User: The target is a pathogenicity island protein from Mammaliicoccus: MECTKVHKQLRQIGMLTGIEDEMYMFAISHVSTIYLELKDGKWHCWRERYQVDKPTDIKLISSDSDFNTVKREMKKYIDYCNKYWNTK

The starting antibody Fv has heavy (HC) and light (LC) chains, each numbered sequentially: VH: EVQLVESGGGLVQPGGSLRLSCAASGFTFSDYNMTWVRQAPGKGLEWIGYINSDGSRIYYASWAKSRSTISRDTSKNTVYLQMGSLRAEDMAVYYCARGNPDLLGALDAWGQGTTVTVSS VL: AIRMTQSPSSFSASTGDRVTITCQASESIQQYLSWYQQKPGKAPKLLIYYASKLQSGVPSRFSGSGSGTDFTLTISSLQPEDFATYYCAQSLGPSALFVVFGGGTKVEIK

Predicted starting complex, target first:
Amino acid sequence: MECTKVHKQLRQIGMLTGIEDEMYMFAISHVSTIYLELKDGKWHCWRERYQVDKPTDIKLISSDSDFNTVKREMKKYIDYCNKYWNTK
Amino acid sequence: EVQLVESGGGLVQPGGSLRLSCAASGFTFSDYNMTWVRQAPGKGLEWIGYINSDGSRIYYASWAKSRSTISRDTSKNTVYLQMGSLRAEDMAVYYCARGNPDLLGALDAWGQGTTVTVSS
Amino acid sequence: AIRMTQSPSSFSASTGDRVTITCQASESIQQYLSWYQQKPGKAPKLLIYYASKLQSGVPSRFSGSGSGTDFTLTISSLQPEDFATYYCAQSLGPSALFVVFGGGTKVEIK
Repeated sequence: MECTKVHKQLRQIGMLTGIEDEMYMFAISHVSTIYLELKDGKWHCWRERYQVDKPTDIKLISSDSDFNTVKREMKKYIDYCNKYWNTK
Repeated sequence: EVQLVESGGGLVQPGGSLRLSCAASGFTFSDYNMTWVRQAPGKGLEWIGYINSDGSRIYYASWAKSRSTISRDTSKNTVYLQMGSLRAEDMAVYYCARGNPDLLGALDAWGQGTTVTVSS
Repeated sequence: AIRMTQSPSSFSASTGDRVTITCQASESIQQYLSWYQQKPGKAPKLLIYYASKLQSGVPSRFSGSGSGTDFTLTISSLQPEDFATYYCAQSLGPSALFVVFGGGTKVEIK
């Protein structure tokens, strides 16, 4: 997968760009954000949830050297969150 | 009262370095992300970099990454910017600012700035 | 990185005028846009966050609208203290990562 193709795919999902081809984010709510980062040859996807008077809650979504694996798991999680908000 | 006070500006030589400090008061420093922004004379605002609340994540603008270090010291309620290989284009007012998660990351508090002048 | 384009770069207006400033992002940033006011020799001051939410202490004559790529700051009736430069900025969610400022819009007295 070429670096420019990665950027285009992530923009198509609706990710915001921090560092092109290296760092992206998707805001689930005003306190929850998904991050996607390429570091040391691996893609890492996690969610951070800000909590008043508690440590930030961190949930690993996926970590793999294969971009398509991490993208797929991240998209499943985003789609789940979108359905959750829409049914509530 | 929330306050951010930058210091460490002044006259520097080309090729030299700067070490700026931002002292925070009036809020729980360890709960907030901190940002450095600069503004060259007559120009717009330019983001330099970011350090998260516990210092575990630090990110820089691409132009700053090779020659800048941002750090924080919770015991002193202070954020630092160190930048080397200075050039005329680095002449600016340097601001620190606080990111607020409740305001979805907006920069809700700014220091007065410290001026860095790069001699010819 | 995202590019933020403000227009106009400057304009003249009179006290009492309705003022509109626009900001365009090179890709969708949803509603993660803030507006700042800066007077000469002073630090920027937050006016609007999340495209349309008014920061505490900011007069109600200021309002923001838009989502996606196109955003507007409106001053319903310009006051003498409102002559300043205004900046839009992308703010990436709760983290305040990767802030990208627009070029600024200077509002001058006519």

All structures and binding effects here are computed, not measured.

I'm thinking about HC P101L and L104P with LC L97P and F98P. Worth it?

Advisor: Probably not; predicted binding falls sharply. In the parent sequence, HC Pro101 and Leu104 rest on target Tyr50 and His30, LC Leu97 meets target Tyr35, and LC Phe98 covers target Gly18, Ile19 and Met23. The variant has no reliable pose; three new prolines may distort both CDR3 loops.

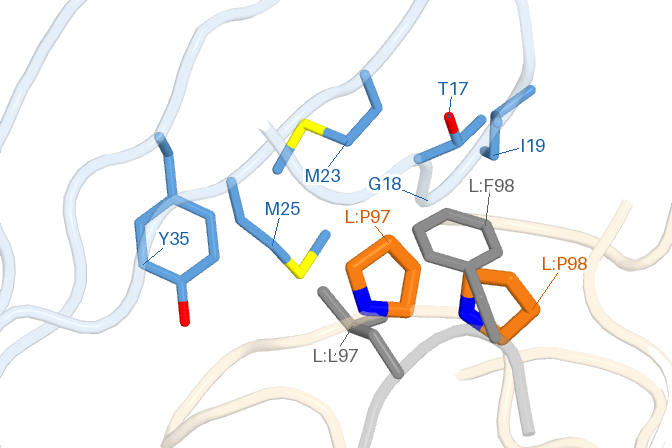
LC L97P and F98P near target Ile19, Met23 and Tyr35, with old side chains gray, new ones orange and target residues blue. Here and below, any dashes link polar atoms that lie close in one sampled model; some don't hold up in repeat predictions, and the text doesn't count them.

User: Would HC R57L and Y59A with LC L97I be an upgrade?

Advisor: No, a large predicted downgrade. HC Arg57 forms a salt bridge with target Glu37 and leans on Trp46, while HC Tyr59 hydrogen-bonds to target Glu37 and touches Met23. Shrinking both plausibly weakens this patch, though the new contacts are uncertain.

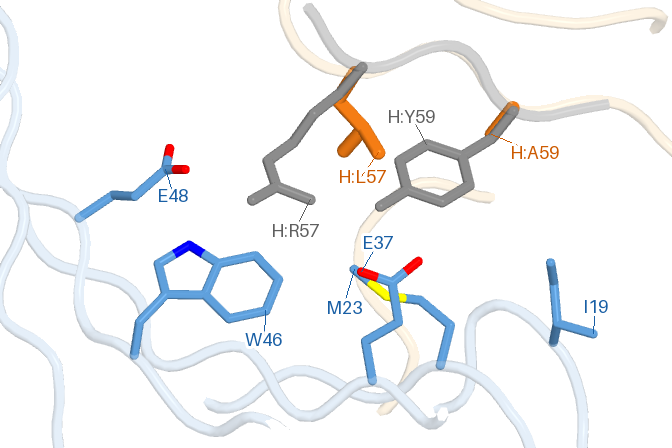
HC R57L and Y59A overlaid on the parent pose, near target Met23, Glu37 and Trp46.

User: Were the binder to carry LC E27W, how would it fare?

Advisor: Likely far worse than the parent sequence. LC Glu27, in CDR-L1, pairs with the target's helical Arg11 and hydrogen-bonds to its Thr17. Tryptophan is bulky and uncharged, which may explain why no convincing pose emerges.

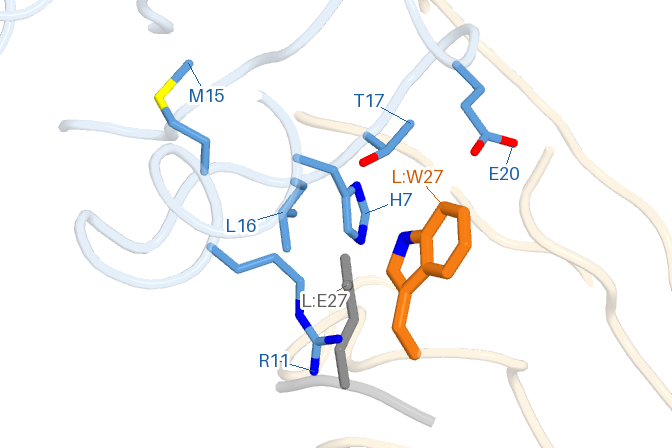
LC E27W near target Arg11 and Thr17.

User: Which binds more tightly, the parent sequence or HC D102H and L104Y with LC E27V and S95Y?

Advisor: The parent sequence is predicted to. LC Val27 cannot pair with target Arg11, and LC Tyr95 may not fit where serine hydrogen-bonds to target Tyr35. The HC swaps add bulk beside target Tyr50 and His30. The new arrangement is unclear, and no single swap can be blamed.

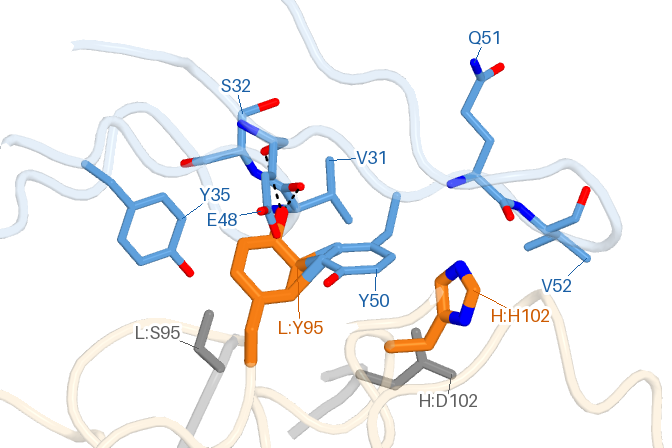
LC S95Y and HC D102H near target Tyr35 and Tyr50.

User: Tag HC R57K with LC Q30N and F98Y: better, worse or tie.

Advisor: Worse, by a wide predicted margin. Lysine may reach target Glu37 and Trp46 less well than arginine, and LC Tyr98 brings a hydroxyl toward nonpolar target Ile19 and Met23. LC Gln30 only grazes target Gly14. Conservative as the swaps look, the design has no dependable placement.

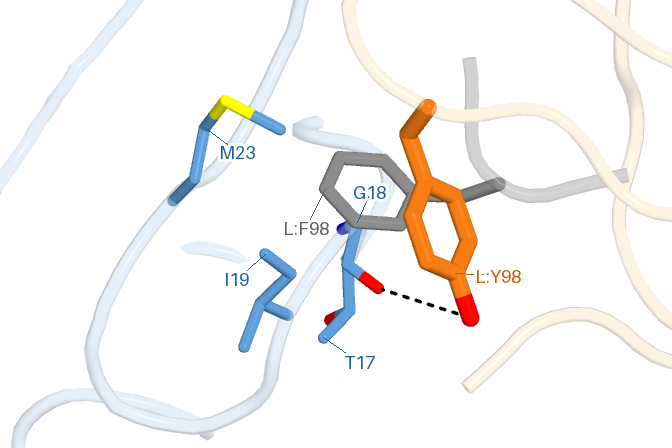
LC F98Y near target Gly18, Ile19 and Met23.

User: Is HC Y59I with LC E27D and P94L worth trying?

Advisor: Probably not; a steep drop is expected. HC Ile59 cannot keep tyrosine's hydrogen bond to target Glu37, and LC Asp27 may be too short for target Arg11. LC Pro94 only brushes target His30 and Thr33. Without a trustworthy pose, the cause stays open.

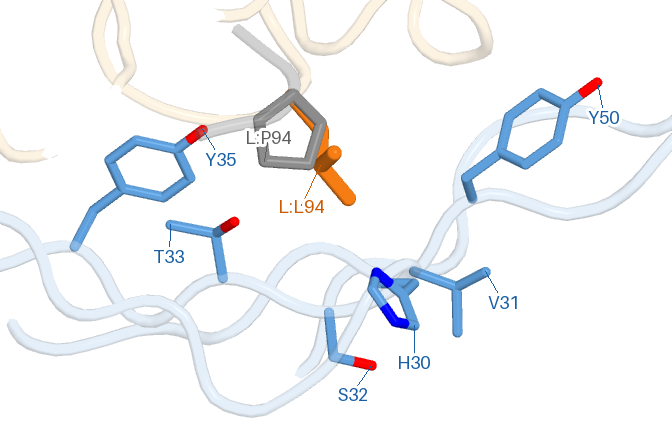
LC P94L near target His30 and Thr33.

User: Suppose someone swaps in HC L104P with LC Y32F and L97P. An upgrade?

Advisor: No, a major downgrade in modelled binding. LC Tyr32 lies against target Leu16 and Ala27, and phenylalanine keeps its ring. The prolines, replacing leucines on target His30 and Tyr35, seem likelier culprits, but the complex is unresolved.

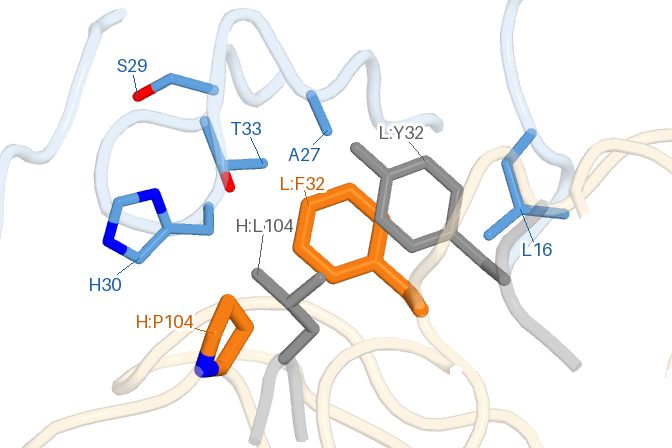
LC Y32F and HC L104P near target Leu16, Ala27 and His30.

User: How would LC Q30G, Y32W, L92I and V99I fare?

Advisor: Likely better, and this becomes the parent sequence. The pose shifts: LC Trp32 covers target Ala27 and His30, giving up Leu16. LC Ile92 keeps target Leu16 and Met25 but leaves Thr17 and Gly18, while LC Gly30 and Ile99 make no lasting contact.

Elsewhere, LC Tyr50 gains packing and a hydrogen bond with target His30, and LC Phe98 reaches target Met25. Enclosing the histidine with aromatic rings may help, but no swap is isolated.

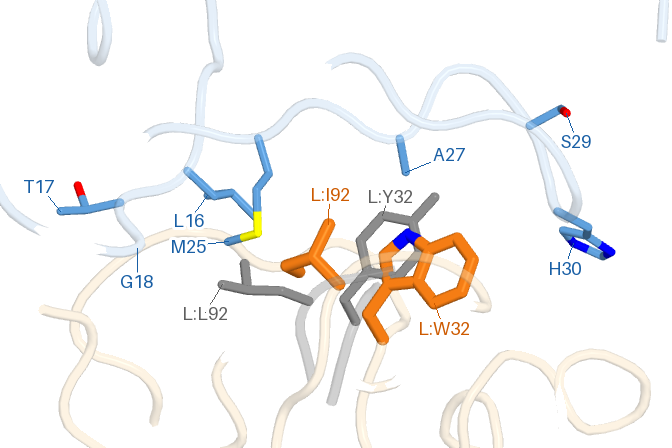
LC L92I and Y32W near target Leu16, Met25, Ala27 and His30.

User: Compare HC Y59M with the new parent sequence. Which binds more tightly?

Advisor: The parent sequence, by far, in the predictions. HC Tyr59 touches target Met23 and hydrogen-bonds to Glu37. Methionine lacks the ring and hydroxyl, which may matter in this particular background; no credible pose remains.

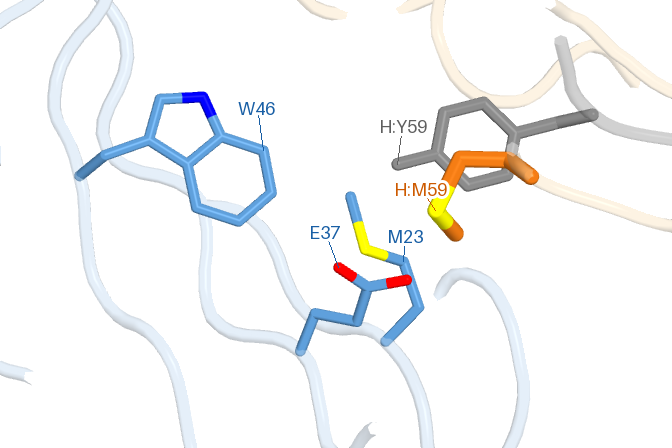
HC Y59M near target Met23, Glu37 and Trp46.

User: Better, worse or tie for LC S28A, P94E and F98L?

Advisor: Much worse, as modelled. LC Ser28 only skims target Leu16, but LC Pro94 now sits on target His30 and Val31, and LC Phe98 spans target Gly18, Ile19, Met23 and Met25. Adding charge and removing an aromatic ring could spoil that packing, though the variant's placement is uncertain.

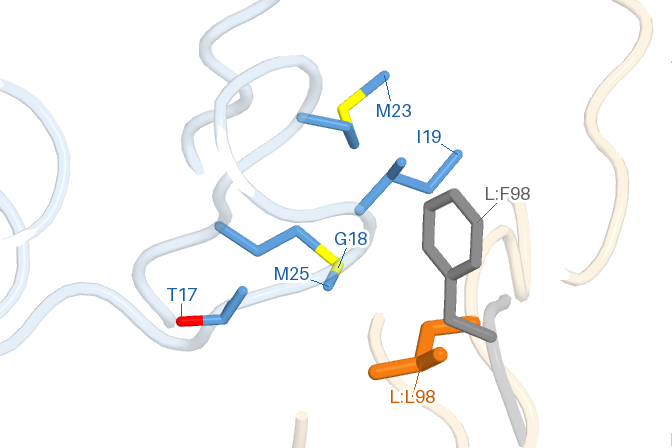
LC F98L near target Ile19, Met23 and Met25.

User: I'm considering HC R57E and D102I with LC E27W. Worth it?

Advisor: Probably not; predicted binding drops heavily. HC Arg57 now pairs with target Glu48, which glutamate would likely repel. HC Ile102 cannot keep aspartate's hydrogen bond to target Tyr50, nor LC Trp27 the salt bridge to target Arg11. No firm pose results.

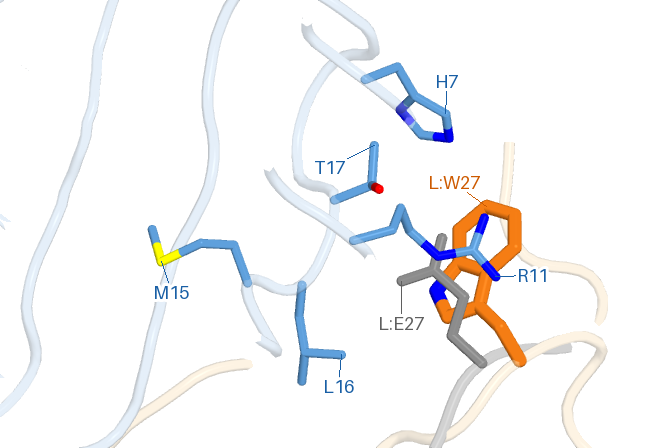
LC E27W overlaid on the parent pose, near target Arg11 and Thr17.

User: Would HC I58T with LC P94F and L97I be an upgrade?

Advisor: Yes, a predicted upgrade, and all three swaps carry forward. LC Phe94 keeps target Val31, leaves His30 and extends to Glu48, Arg49, Tyr50 and Thr56. LC Ile97 stays on target Tyr35, and HC Thr58 has no steady contact.

LC Ser95 moves its hydrogen bond from target Tyr35 to Glu48, which loses its salt bridge with HC Arg57. LC Glu27 also drops a hydrogen bond to target Thr17. These trades don't reveal which swap helps.

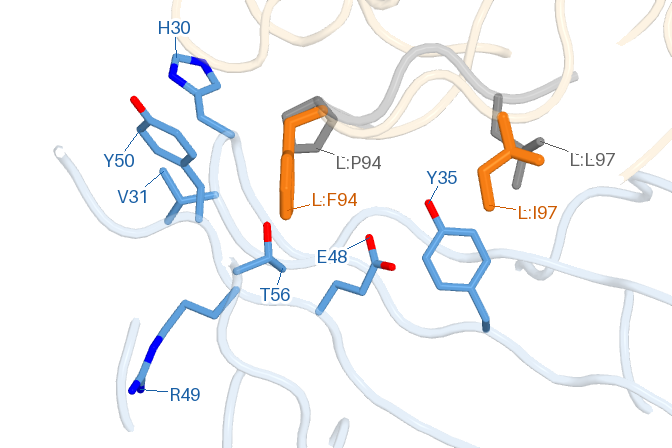
LC P94F and L97I near target Val31, Tyr35, Glu48 and Tyr50.

User: Were the binder to carry HC Y59M, G99I and L104Q, how would it do?

Advisor: Likely better, making this the parent sequence. HC Met59 lies against target Met23 and Glu37 without tyrosine's hydrogen bond, HC Gln104 loosens the contact with target His30, and HC Ile99 has no stable target contact.

LC Ile2 and Glu27 trade packing on target Leu16 for hydrogen bonds to its Thr17, while LC Tyr50 loses its bond to target His30. Since HC Y59M alone fares badly in an earlier background, its effect seems to depend on context. The local contacts don't explain the gain.

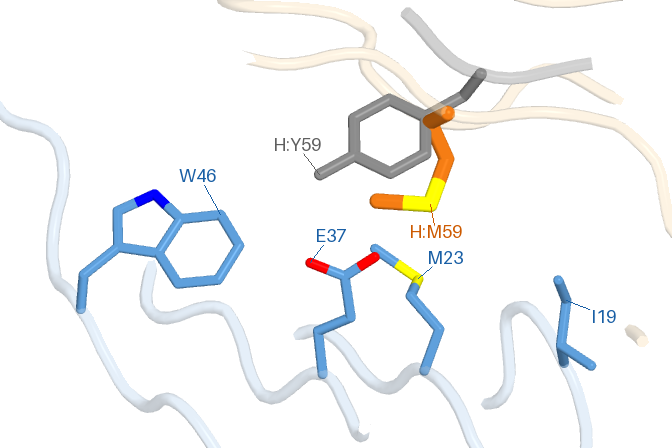
HC Y59M near target Ile19, Met23 and Glu37.

User: Which binds more tightly, LC F94P or the parent sequence?

Advisor: LC F94P is predicted to, so it is kept. Proline retains only target Val31 and Tyr50, while LC Ala1 gains a backbone hydrogen bond with target Gly18. Proline may hold CDR-L3 in a shape worth more than phenylalanine's wider reach.

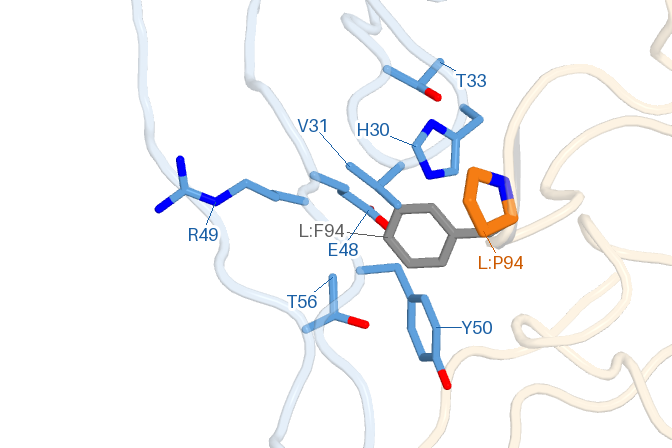
LC F94P near target Val31, Glu48 and Tyr50.

User: Tag HC M59W with LC I92E, A96L and I97P: better, worse or tie.

Advisor: Far worse, by prediction. LC Glu92 would put charge against nonpolar target Leu16 and Met25, and LC Pro97 could disrupt packing on target Met23 and Tyr35. HC Trp59 may crowd target Met23 and Glu37, whereas LC Ala96 has no regular contact to lose. The new geometry is undetermined.

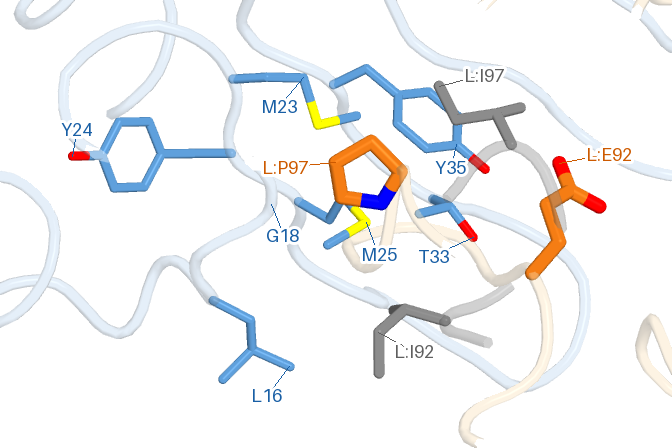
LC I92E and I97P overlaid on the parent pose, near target Leu16, Met25 and Tyr35.

User: Are LC S28V, W32M and G93N worth a try?

Advisor: Probably not; computed binding falls steeply. LC Met32 removes the ring covering target Ala27 and His30. LC Ser28 hardly meets target Leu16, and LC Gly93 only grazes target Thr33 and Tyr35, though glycine may permit a needed turn. No clear pose settles the cause.

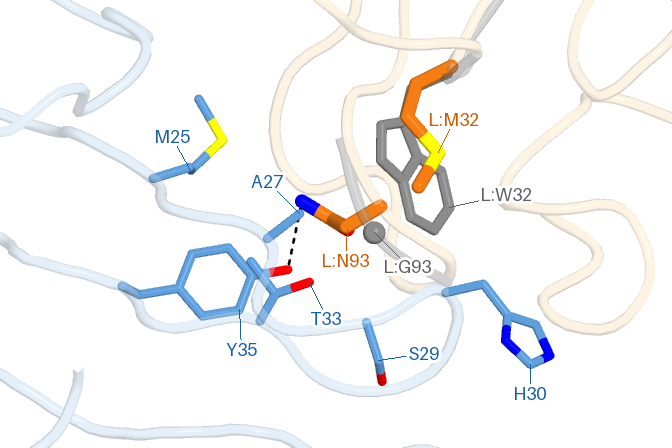
LC G93N and W32M near target Ala27, His30, Thr33 and Tyr35.

User: Suppose someone swaps in LC F98P alone. An upgrade?

Advisor: No, a large expected downgrade. LC Phe98 covers the target's strand residues Gly18, Ile19, Met23 and Met25. Proline probably cannot fill that space and may bend the loop; the design finds no reliable fit.

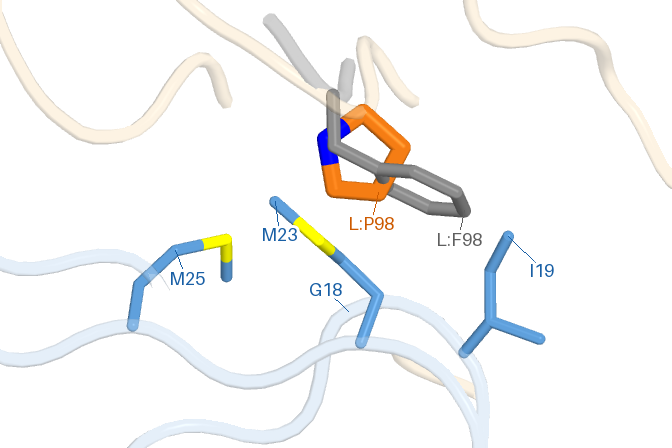
LC F98P near target Gly18, Ile19, Met23 and Met25.

User: Which design is best overall?

Advisor: The one carrying HC I58T, Y59M, G99I and L104Q with LC Q30G, Y32W, L92I, L97I and V99I, predicted to bind far better than the start: VH: EVQLVESGGGLVQPGGSLRLSCAASGFTFSDYNMTWVRQAPGKGLEWIGYINSDGSRTMYASWAKSRSTISRDTSKNTVYLQMGSLRAEDMAVYYCARINPDLQGALDAWGQGTTVTVSS VL: AIRMTQSPSSFSASTGDRVTITCQASESIGQWLSWYQQKPGKAPKLLIYYASKLQSGVPSRFSGSGSGTDFTLTISSLQPEDFATYYCAQSIGPSAIFIVFGGGTKVEIK

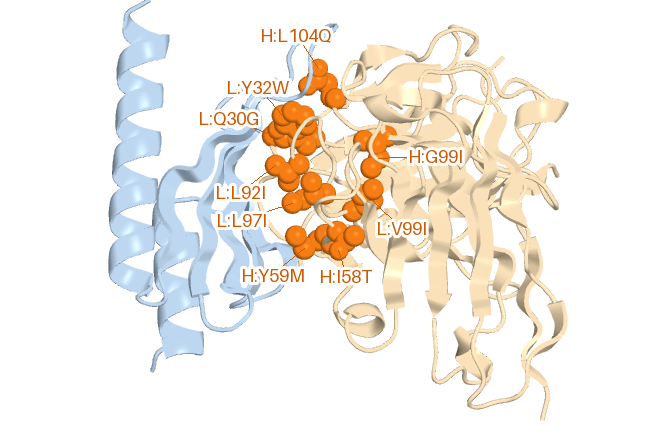
The final complex, with the target pale blue, the binder pale orange and changed side chains as orange spheres.

User: What does this target want from a binder?

Advisor: The predictions favor nonpolar cover for its strands: LC Phe98 over target Ile19, Met23 and Met25, LC Ile92 on target Leu16 and Met25, and LC Ile97 on target Met23 and Tyr35. They also favor acidic LC Glu27 facing target Arg11 and Thr17, and compact LC Pro94 against target Val31 and Tyr50. Single swaps support LC Glu27, Pro94 and Phe98 most directly.

With less certainty, they favor an aromatic at LC 32 beside target Ala27 and His30, HC Arg57 on target Trp46, and hydrogen-bonding side chains at HC 102 and LC 95 for target Tyr50 and Glu48. HC 59 takes tyrosine or, in some backgrounds, methionine.

They argue against losing LC Glu27's charge or putting proline at LC 98 and, from combined swaps only, against proline at LC 97 or HC 104 and acids at LC 92, LC 94 or HC 57.